User: The target is dynein light chain from Opisthorchiidae: MSQAILQKGDMSSDQQGELLKLANDLMEKAGNPVKVASNLRDEMNKRYGPAWQCVVGRDFSSFITFEKGTFAEFMIGDYDFVVFKWSKKDK

The starting nanobody, numbered sequentially along its chain, is: QVQLQESGGGSVQAGGSLTLSCAASGYTDSILIFGWFRQAPGKENEGVAAINVQTDDTTYADSVKGRFTISRDNAKDTVYLRMNSLKPEDTAIYYCASLVRPPDPRKLEDYWGQGTQVTVSS

This is the structural model for those sequences.
């Protein structure tokens, strides 16, 4: 399985690095992108509080509301992962 | 497009229970995740609970674990938040949200309800 390759996002360089390493470790352990997504969400919630979400799929774009500095999109092989802290904004 | 309508809010004394409902309409076949959020006066919006529509996998904020349960009706596009052992700190406007990915275009979008008030008095 390929390593995680960042596509875009607004996280800090340090947080991106931690996220990608975590994604790689989870994929190596689970081998299942749906499990990687759920485990990654759970770990981010544990580290940084709710309400992190992780969605996996193929060839999609995002128009969602999230806390600034918490968005990343990366790929493992052909799978596209989007990670963010889901948030209601009044704008 | 998805529309969300919350119901079931109200006033209750500490230790009591309420169940919130959220009915989804419109483009509901493409909903991936339902979420409940809350905003207390003077505080930032916080995530309370979420459920994955395909797997029924659930997540909770630490402050509500063991007291709140998110669930959904498989036959209807309705999500619930059963709130037990309510505390005054649970007083907030509760919002239903959905994360949606239609097949064409493949665009991950979120939709939010208008909110329902929950008031927990001592």
């Amino acid at each position: 399985m390929s390593q995680a390759i960042l596509q875009k996002g607004d996280m800090s360089s340090d947080q991106q690095g931690e996220l990608l390493k975590l994604a790689n470790d989870l994929m190596e352990k689970a081998g299942n992108p749906v499990k990687v997504a759920s485990n990654l969400r759970d770990e981010m919630n544990k580290r940084y509080g709710p309400a992190w979400q992780c969605v996996v799929g193929r060839d999609f774009s995002s128009f969602i509301t999230f806390e600034k500095g918490t968005f990343a999109e990366f790929m493992i092989g052909d799978y596209d992962f989007v990670v963010f802290k889901w948030s209601k904004k009044d704008k | 497009q998805v529309q969300l309508q919350e119901s079931g809010g109200g006033s209750v004394q500490a230790g009591g229970s309420l169940t919130l409902s959220c009915a989804a309409s419109g483009y509901t076949d493409s909903i991936l995740i339902f979420g409940w959020f809350r905003q207390a006066p003077g505080k930032e919006n916080e995530g309370v609970a979420a459920i994955n529509v395909q797997t029924d996998d659930t997540t909770y904020a630490d402050s509500v674990k063991g007291r709140f349960t998110i669930s959904r009706d498989n036959a209807k596009d309705t999500v619930y938040l059963r709130m037990n052992s309510l505390k005054p700190e649970d007083t907030a406007i509760y919002y239903c949200a959905s994360l949606v990915r239609p097949p064409d275009p493949r665009k991950l979008e979120d939709y939010w309800g208008q909110g329902t008030q929950v008031t927990v008095s001592s």

Reply: Every structure and effect on binding here is a computed prediction, presumably a reasonable guess, and none is a measurement.

User: Does a variant with the binder substitutions I33→V and D110→E show enhanced predicted affinity over the starting design?

Reply: No, predicted affinity is greatly diminished. In the starting design, I33 in CDR1 rests against the target's Q53. D110 in CDR3 lies against the target's I64, T65 and W86 and hydrogen-bonds to the latter two. The variant has no reliable placement on the target. Glutamate's extra length may upset those bonds, but the shortening at 33 could also matter.

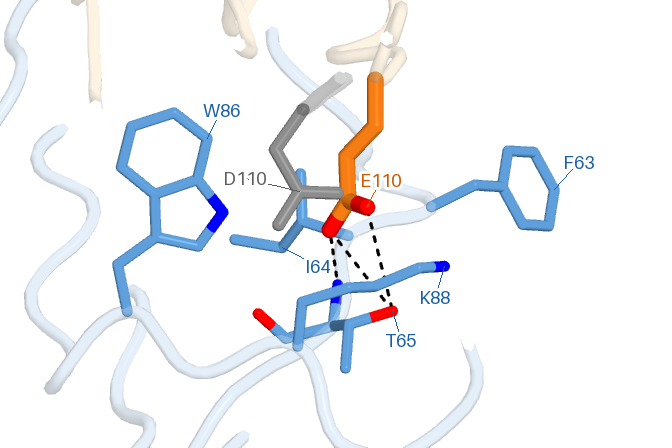
D110→E near the target's I64, T65 and W86, with the old side chain gray, the new one orange and target residues blue. In every panel, a dashed line is a polar contact in that particular model; some don't hold up in repeat predictions, and the text doesn't count them.

User: Could R101→I with L108→E give the binder a tighter hold?

Reply: No, a far looser hold is predicted, with no dependable pose. Both sit in CDR3. R101 hydrogen-bonds to the backbone of the target's V56, which an isoleucine side chain cannot do. L108 nestles among the target's V55, F60, S62 and I64, a largely nonpolar spot where a charge is probably costly. Either change could be responsible.

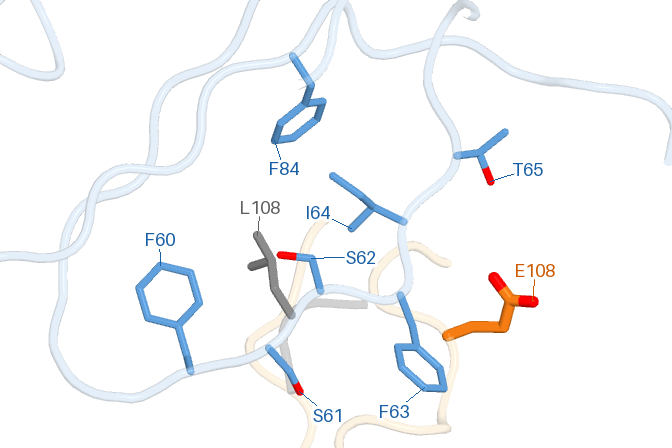
L108→E overlaid on the earlier pose, near the target's F60, S62, I64 and F84.

User: Imagine a version that differs only by A97→I. How would its affinity compare?

Reply: Its predicted affinity is much lower. A97, at the base of CDR3, sits against the target's W86, and with isoleucine there the complex becomes uncertain. Since this substitution comes alone, it suggests there is little room for a bulky, branched side chain beside that ring.

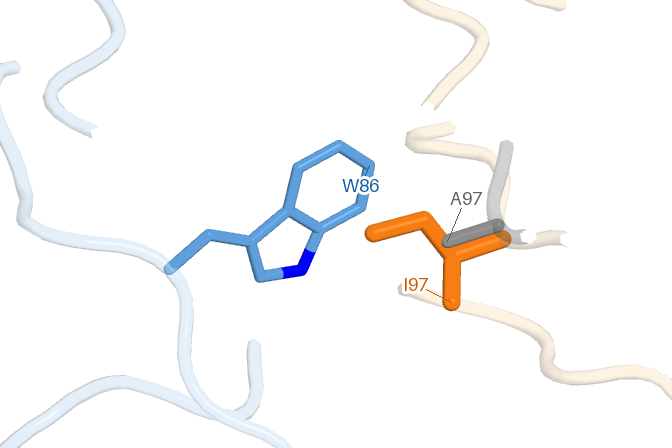
A97→I beside the target's W86.

User: Does D57→S with S98→D weaken binding?

Reply: Yes, severely, in the prediction. D57 in CDR2 forms a salt bridge with the target's R41, and serine lacks the charge for it. S98 in CDR3 only grazes the target's W86, so aspartate would put a charge near an aromatic surface. No convincing complex emerges, and the two effects cannot be separated.

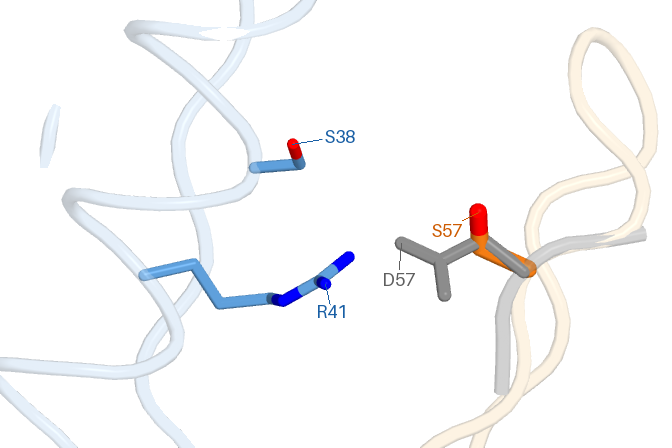
D57→S overlaid on the earlier pose, near the target's S38 and R41.

User: Assume L108→F is introduced. Is binding predicted to drop?

Reply: Yes, it is predicted to drop. Phenylalanine keeps leucine's contacts with the target's V55, F60, S62 and I64, and the backbone hydrogen bonds to S61 and F63. However, the binder's R101 loses its bond to the target's V56, and the binder's R106 comes away from the target's F60. The larger ring seems to fit at its neighbors' expense.

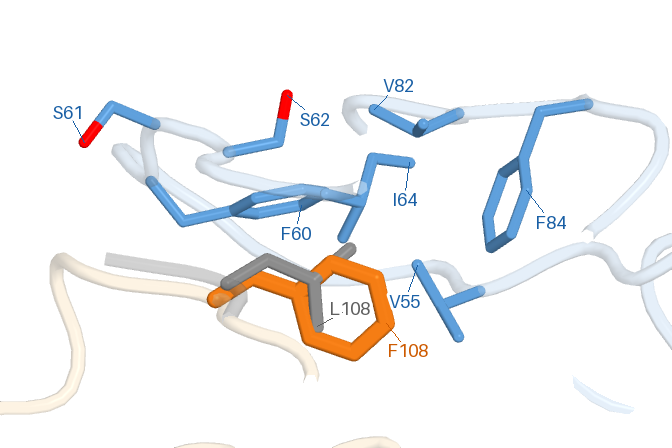
L108→F among the target's V55, F60, S62, I64 and F84.

User: Does the G35→L and D57→E variant show enhanced affinity?

Reply: No, predicted affinity is sharply diminished, and the binder's position is unresolved. G35 in CDR1 just brushes the target's W86, so leucine may crowd that area. Glutamate at 57 keeps the charge that pairs with the target's R41 but reaches farther, which could spoil the geometry.

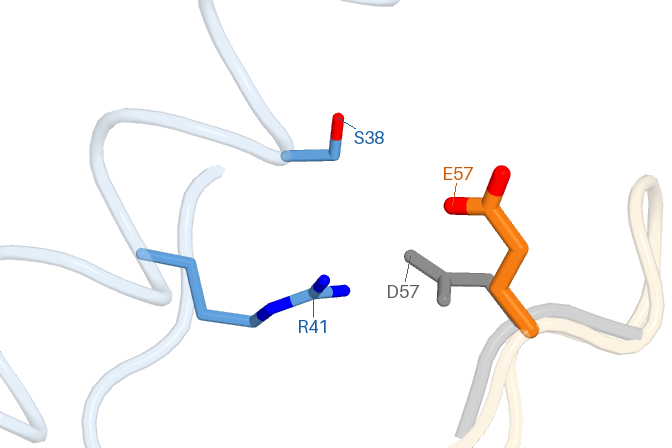
D57→E overlaid on the earlier pose, near the target's S38 and R41.

User: Could R101→Y with D110→H tighten the hold?

Reply: No, the predicted hold is looser. Y101 still lies against the target's F60, but its hydrogen bond goes to the backbone of D59 instead of V56. H110 keeps bonds to the target's W86 and T65 backbone while losing the one to the T65 side chain.

Elsewhere, CDR1 gains contact with the target's V55 and W86, while the binder's F37, T59 and R106 part from the target's A51, R41 and F60, respectively. The binder appears to shift, though which substitution drives this is unclear.

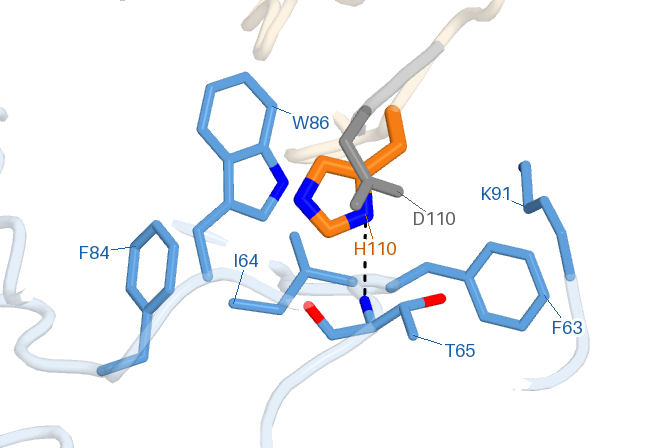
D110→H near the target's I64, T65 and W86.

User: Imagine a version with only A97→G and L108→K. How would its affinity compare?

Reply: It is predicted to be far lower, with no trustworthy binding arrangement. Glycine removes the methyl group that meets the target's W86, and lysine brings a charge into leucine's nonpolar niche. Both variants with a charge at 108 fare badly, although each carries another substitution.

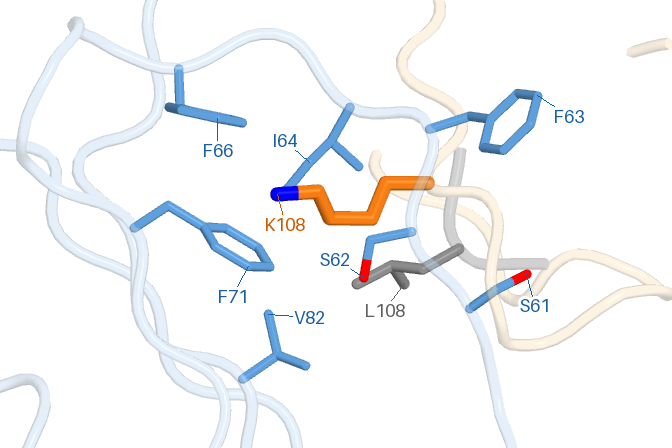
L108→K overlaid on the earlier pose, near the target's S62, F63, I64 and V82.

User: Does G35→I with D57→E weaken binding?

Reply: Yes, predicted binding falls steeply, again without a settled pose. Isoleucine, like leucine, adds bulk where glycine skims the target's W86. But both variants also lengthen the acid facing the target's R41, so crowding at 35 remains only a possibility.

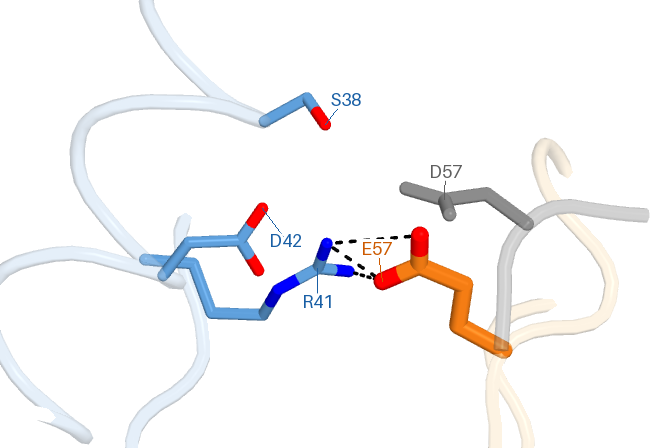
D57→E near the target's S38, R41 and D42.

User: Assume G35→L and R101→D are introduced. Is binding predicted to drop?

Reply: Yes, it is predicted to drop heavily, and no clear complex forms. Aspartate is short and cannot replace arginine as a hydrogen-bond donor to the target's V56 backbone. D57 is intact this time, which adds to the suspicion about bulk near the target's W86, but the change at 101 could explain the loss too.

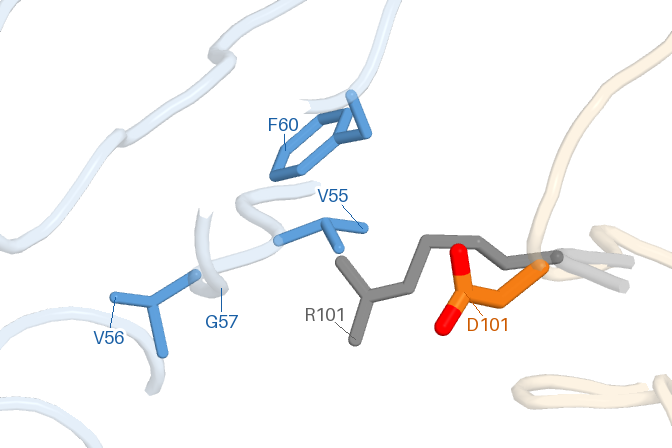
R101→D overlaid on the earlier pose, near the target's V55, V56 and F60.

User: Does the L108→I variant show enhanced affinity?

Reply: No, predicted affinity is comparable. Isoleucine touches the same target residues as leucine and keeps the backbone bonds to S61 and F63. Elsewhere, the binder's D57 comes close to the target's like-charged D42. The niche seems to accept either nonpolar side chain of this size. The starting sequence remains the working design.

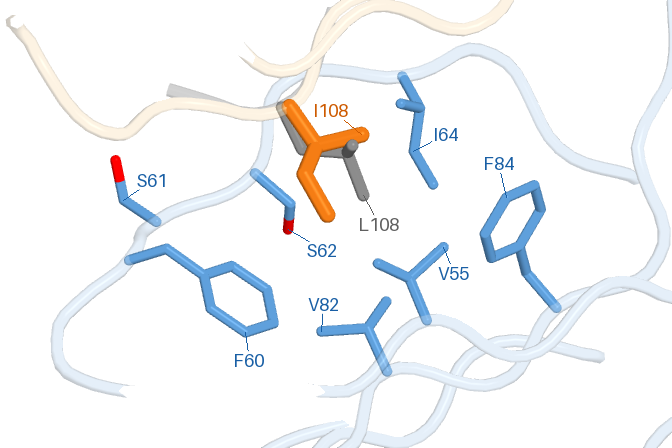
L108→I among the target's V55, F60, S62, I64 and F84.

User: Could L32→I give the binder a tighter hold?

Reply: Yes, a tighter hold is predicted. L32 in CDR1 hardly reaches the target's V55, whereas isoleucine settles against it. The binder's L99 also gains contact with the target's Q53. Branching closer to the backbone may suit this nonpolar surface better. The working design now carries I32.

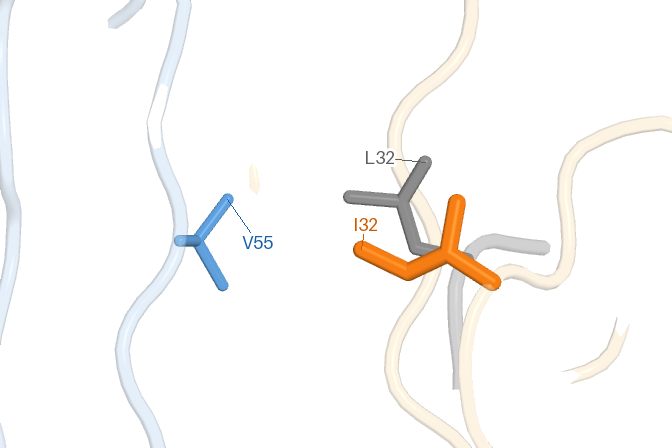
L32→I beside the target's V55.

User: Imagine a version that differs from the working design only by N52→D and K107→E. How would its affinity compare?

Reply: Its predicted affinity is higher. Position 52 in CDR2 has no consistent target contact before or after, and position 107 in CDR3 leans on the target's F63 either way, so the contacts do not explain the gain. The added negative charge might help at longer range. Both substitutions join the working design.

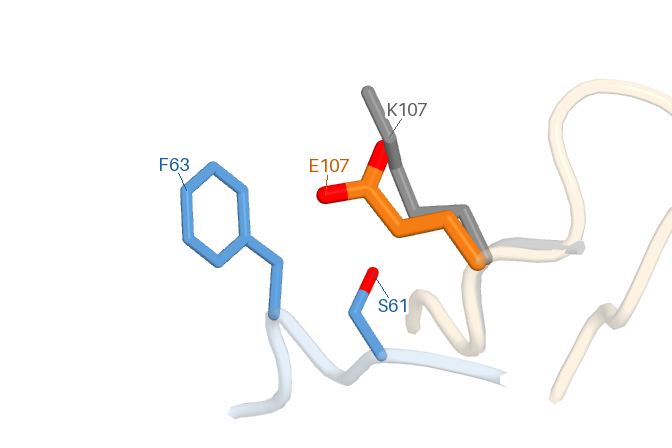
K107→E near the target's S61 and F63.

User: Does I33→G with D110→G weaken binding?

Reply: Yes, the predicted loss is large, and the binder cannot be placed with confidence. Glycines remove the side chain resting on the target's Q53 and the one hydrogen-bonding to its T65 and W86. They may also make both loops floppier. Neither can be singled out.

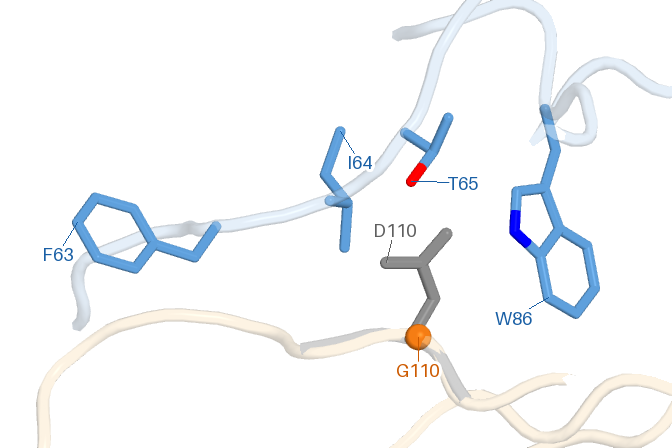
D110→G overlaid on the earlier pose, near the target's I64, T65 and W86.

User: Assume I33→A and E109→L are introduced. Is binding predicted to drop?

Reply: No, it is predicted to rise. Alanine only brushes the target's Q53 and W86, giving up isoleucine's firmer contact with Q53. In CDR3, E109 scarcely meets the target's F63 and I64, whereas leucine lies against F63.

The binder's D52 now forms a salt bridge with the target's R41, and its T59 meets the target's N45, although its D57 nears the target's negative D42. The binder's I32 and R101 lose contact with the target's V55 and F60, respectively. A smaller residue at 33 may let CDR2 settle differently, but the credit belongs to the pair. Both enter the working design.

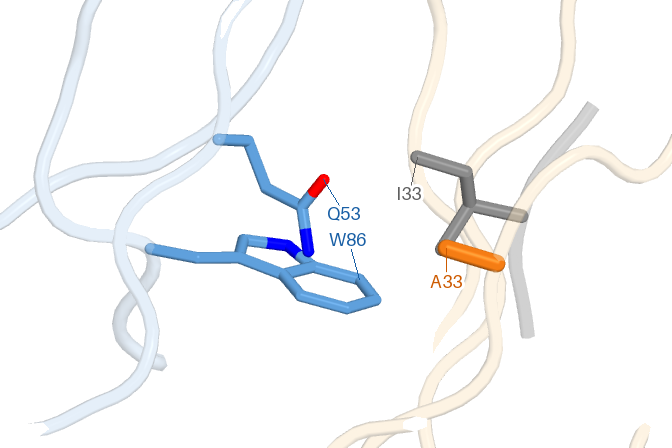
I33→A near the target's Q53 and W86.

User: Does the L109→R variant show enhanced affinity over the working design?

Reply: No, predicted affinity is comparable. Arginine lies against the target's F63 as leucine does, plausibly through its long hydrocarbon stem. This position seems to tolerate a positive charge. L109 stays.

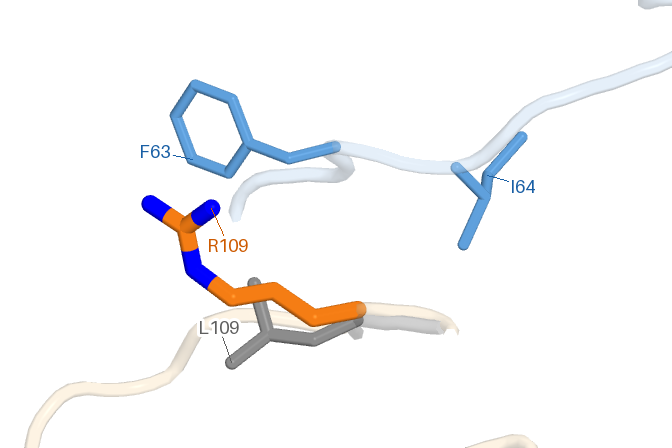
L109→R near the target's F63 and I64.

User: Could D110→N tighten the hold?

Reply: No, the predicted hold stays similar. Asparagine keeps the contact with the target's I64 and the hydrogen bonds to T65 and W86. That suggests size and hydrogen-bonding geometry matter more here than charge. D110 stays.

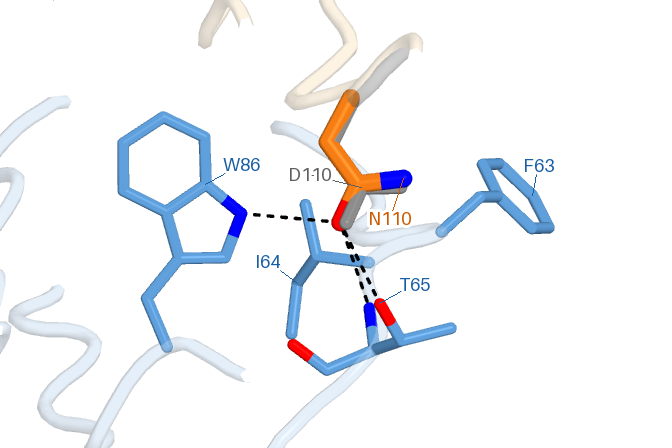
D110→N near the target's I64, T65 and W86.

User: Imagine a version that differs only by A33→F. How would its affinity compare?

Reply: Its predicted affinity is lower. Where alanine makes only glancing contact, phenylalanine presses against the target's Q53 and R41. The binder's D57 loses its salt bridge with R41, and also moves away from the target's D42. The ring probably disturbs that charge pair, costing more than the added packing returns. A33 stays.

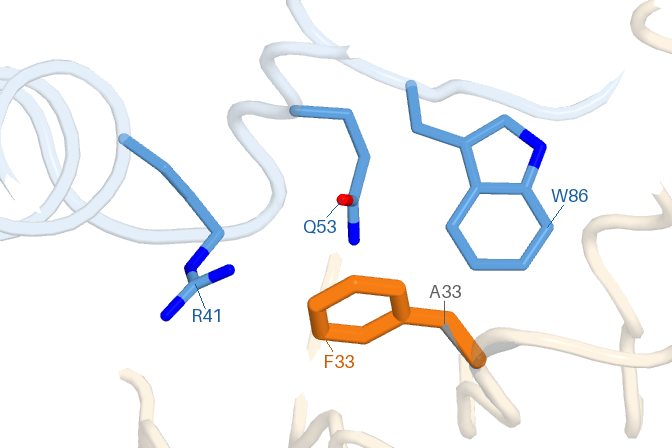
A33→F near the target's R41, Q53 and W86.

User: Which design is best overall?

Reply: The one with L32→I, I33→A, N52→D, K107→E and E109→L. It is predicted to bind far better than the start, with a confidently modelled interface. Its sequence is: QVQLQESGGGSVQAGGSLTLSCAASGYTDSIIAFGWFRQAPGKENEGVAAIDVQTDDTTYADSVKGRFTISRDNAKDTVYLRMNSLKPEDTAIYYCASLVRPPDPRELLDYWGQGTQVTVSS

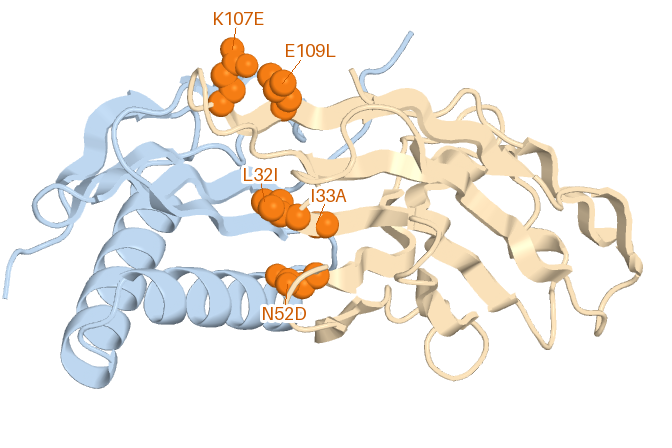
The whole final complex, with the target pale blue, the binder pale orange and side chains that differ from the start as orange spheres.

User: What does this target want from a binder?

Reply: The predictions favor a CDR3 that pairs its backbone with the target's S61 and F63, through binder residues 106 and 108. They favor leucine or isoleucine at 108, against the target's V55 and F60, and aspartate or asparagine at 110, bonding to its T65 and W86. Position 109 takes leucine or arginine against the target's F63. The best design also keeps R101 bonded to the target's V56 backbone.

The target's W86 is surrounded by the binder's A97 and L99 and framework residues F37 and W112. Only A97 among these is varied, and it appears to need to stay small. In CDR2, D52 and D57 both pair with the target's R41. In CDR1, the predictions favor isoleucine at 32, and alanine at 33 alongside L109.

They disfavor phenylalanine at 33 or 108 and isoleucine at 97. Charge at 108, bulk at 35, glutamate or glycine at 110, and replacing D57 or R101 also look risky, though that evidence comes only from paired substitutions.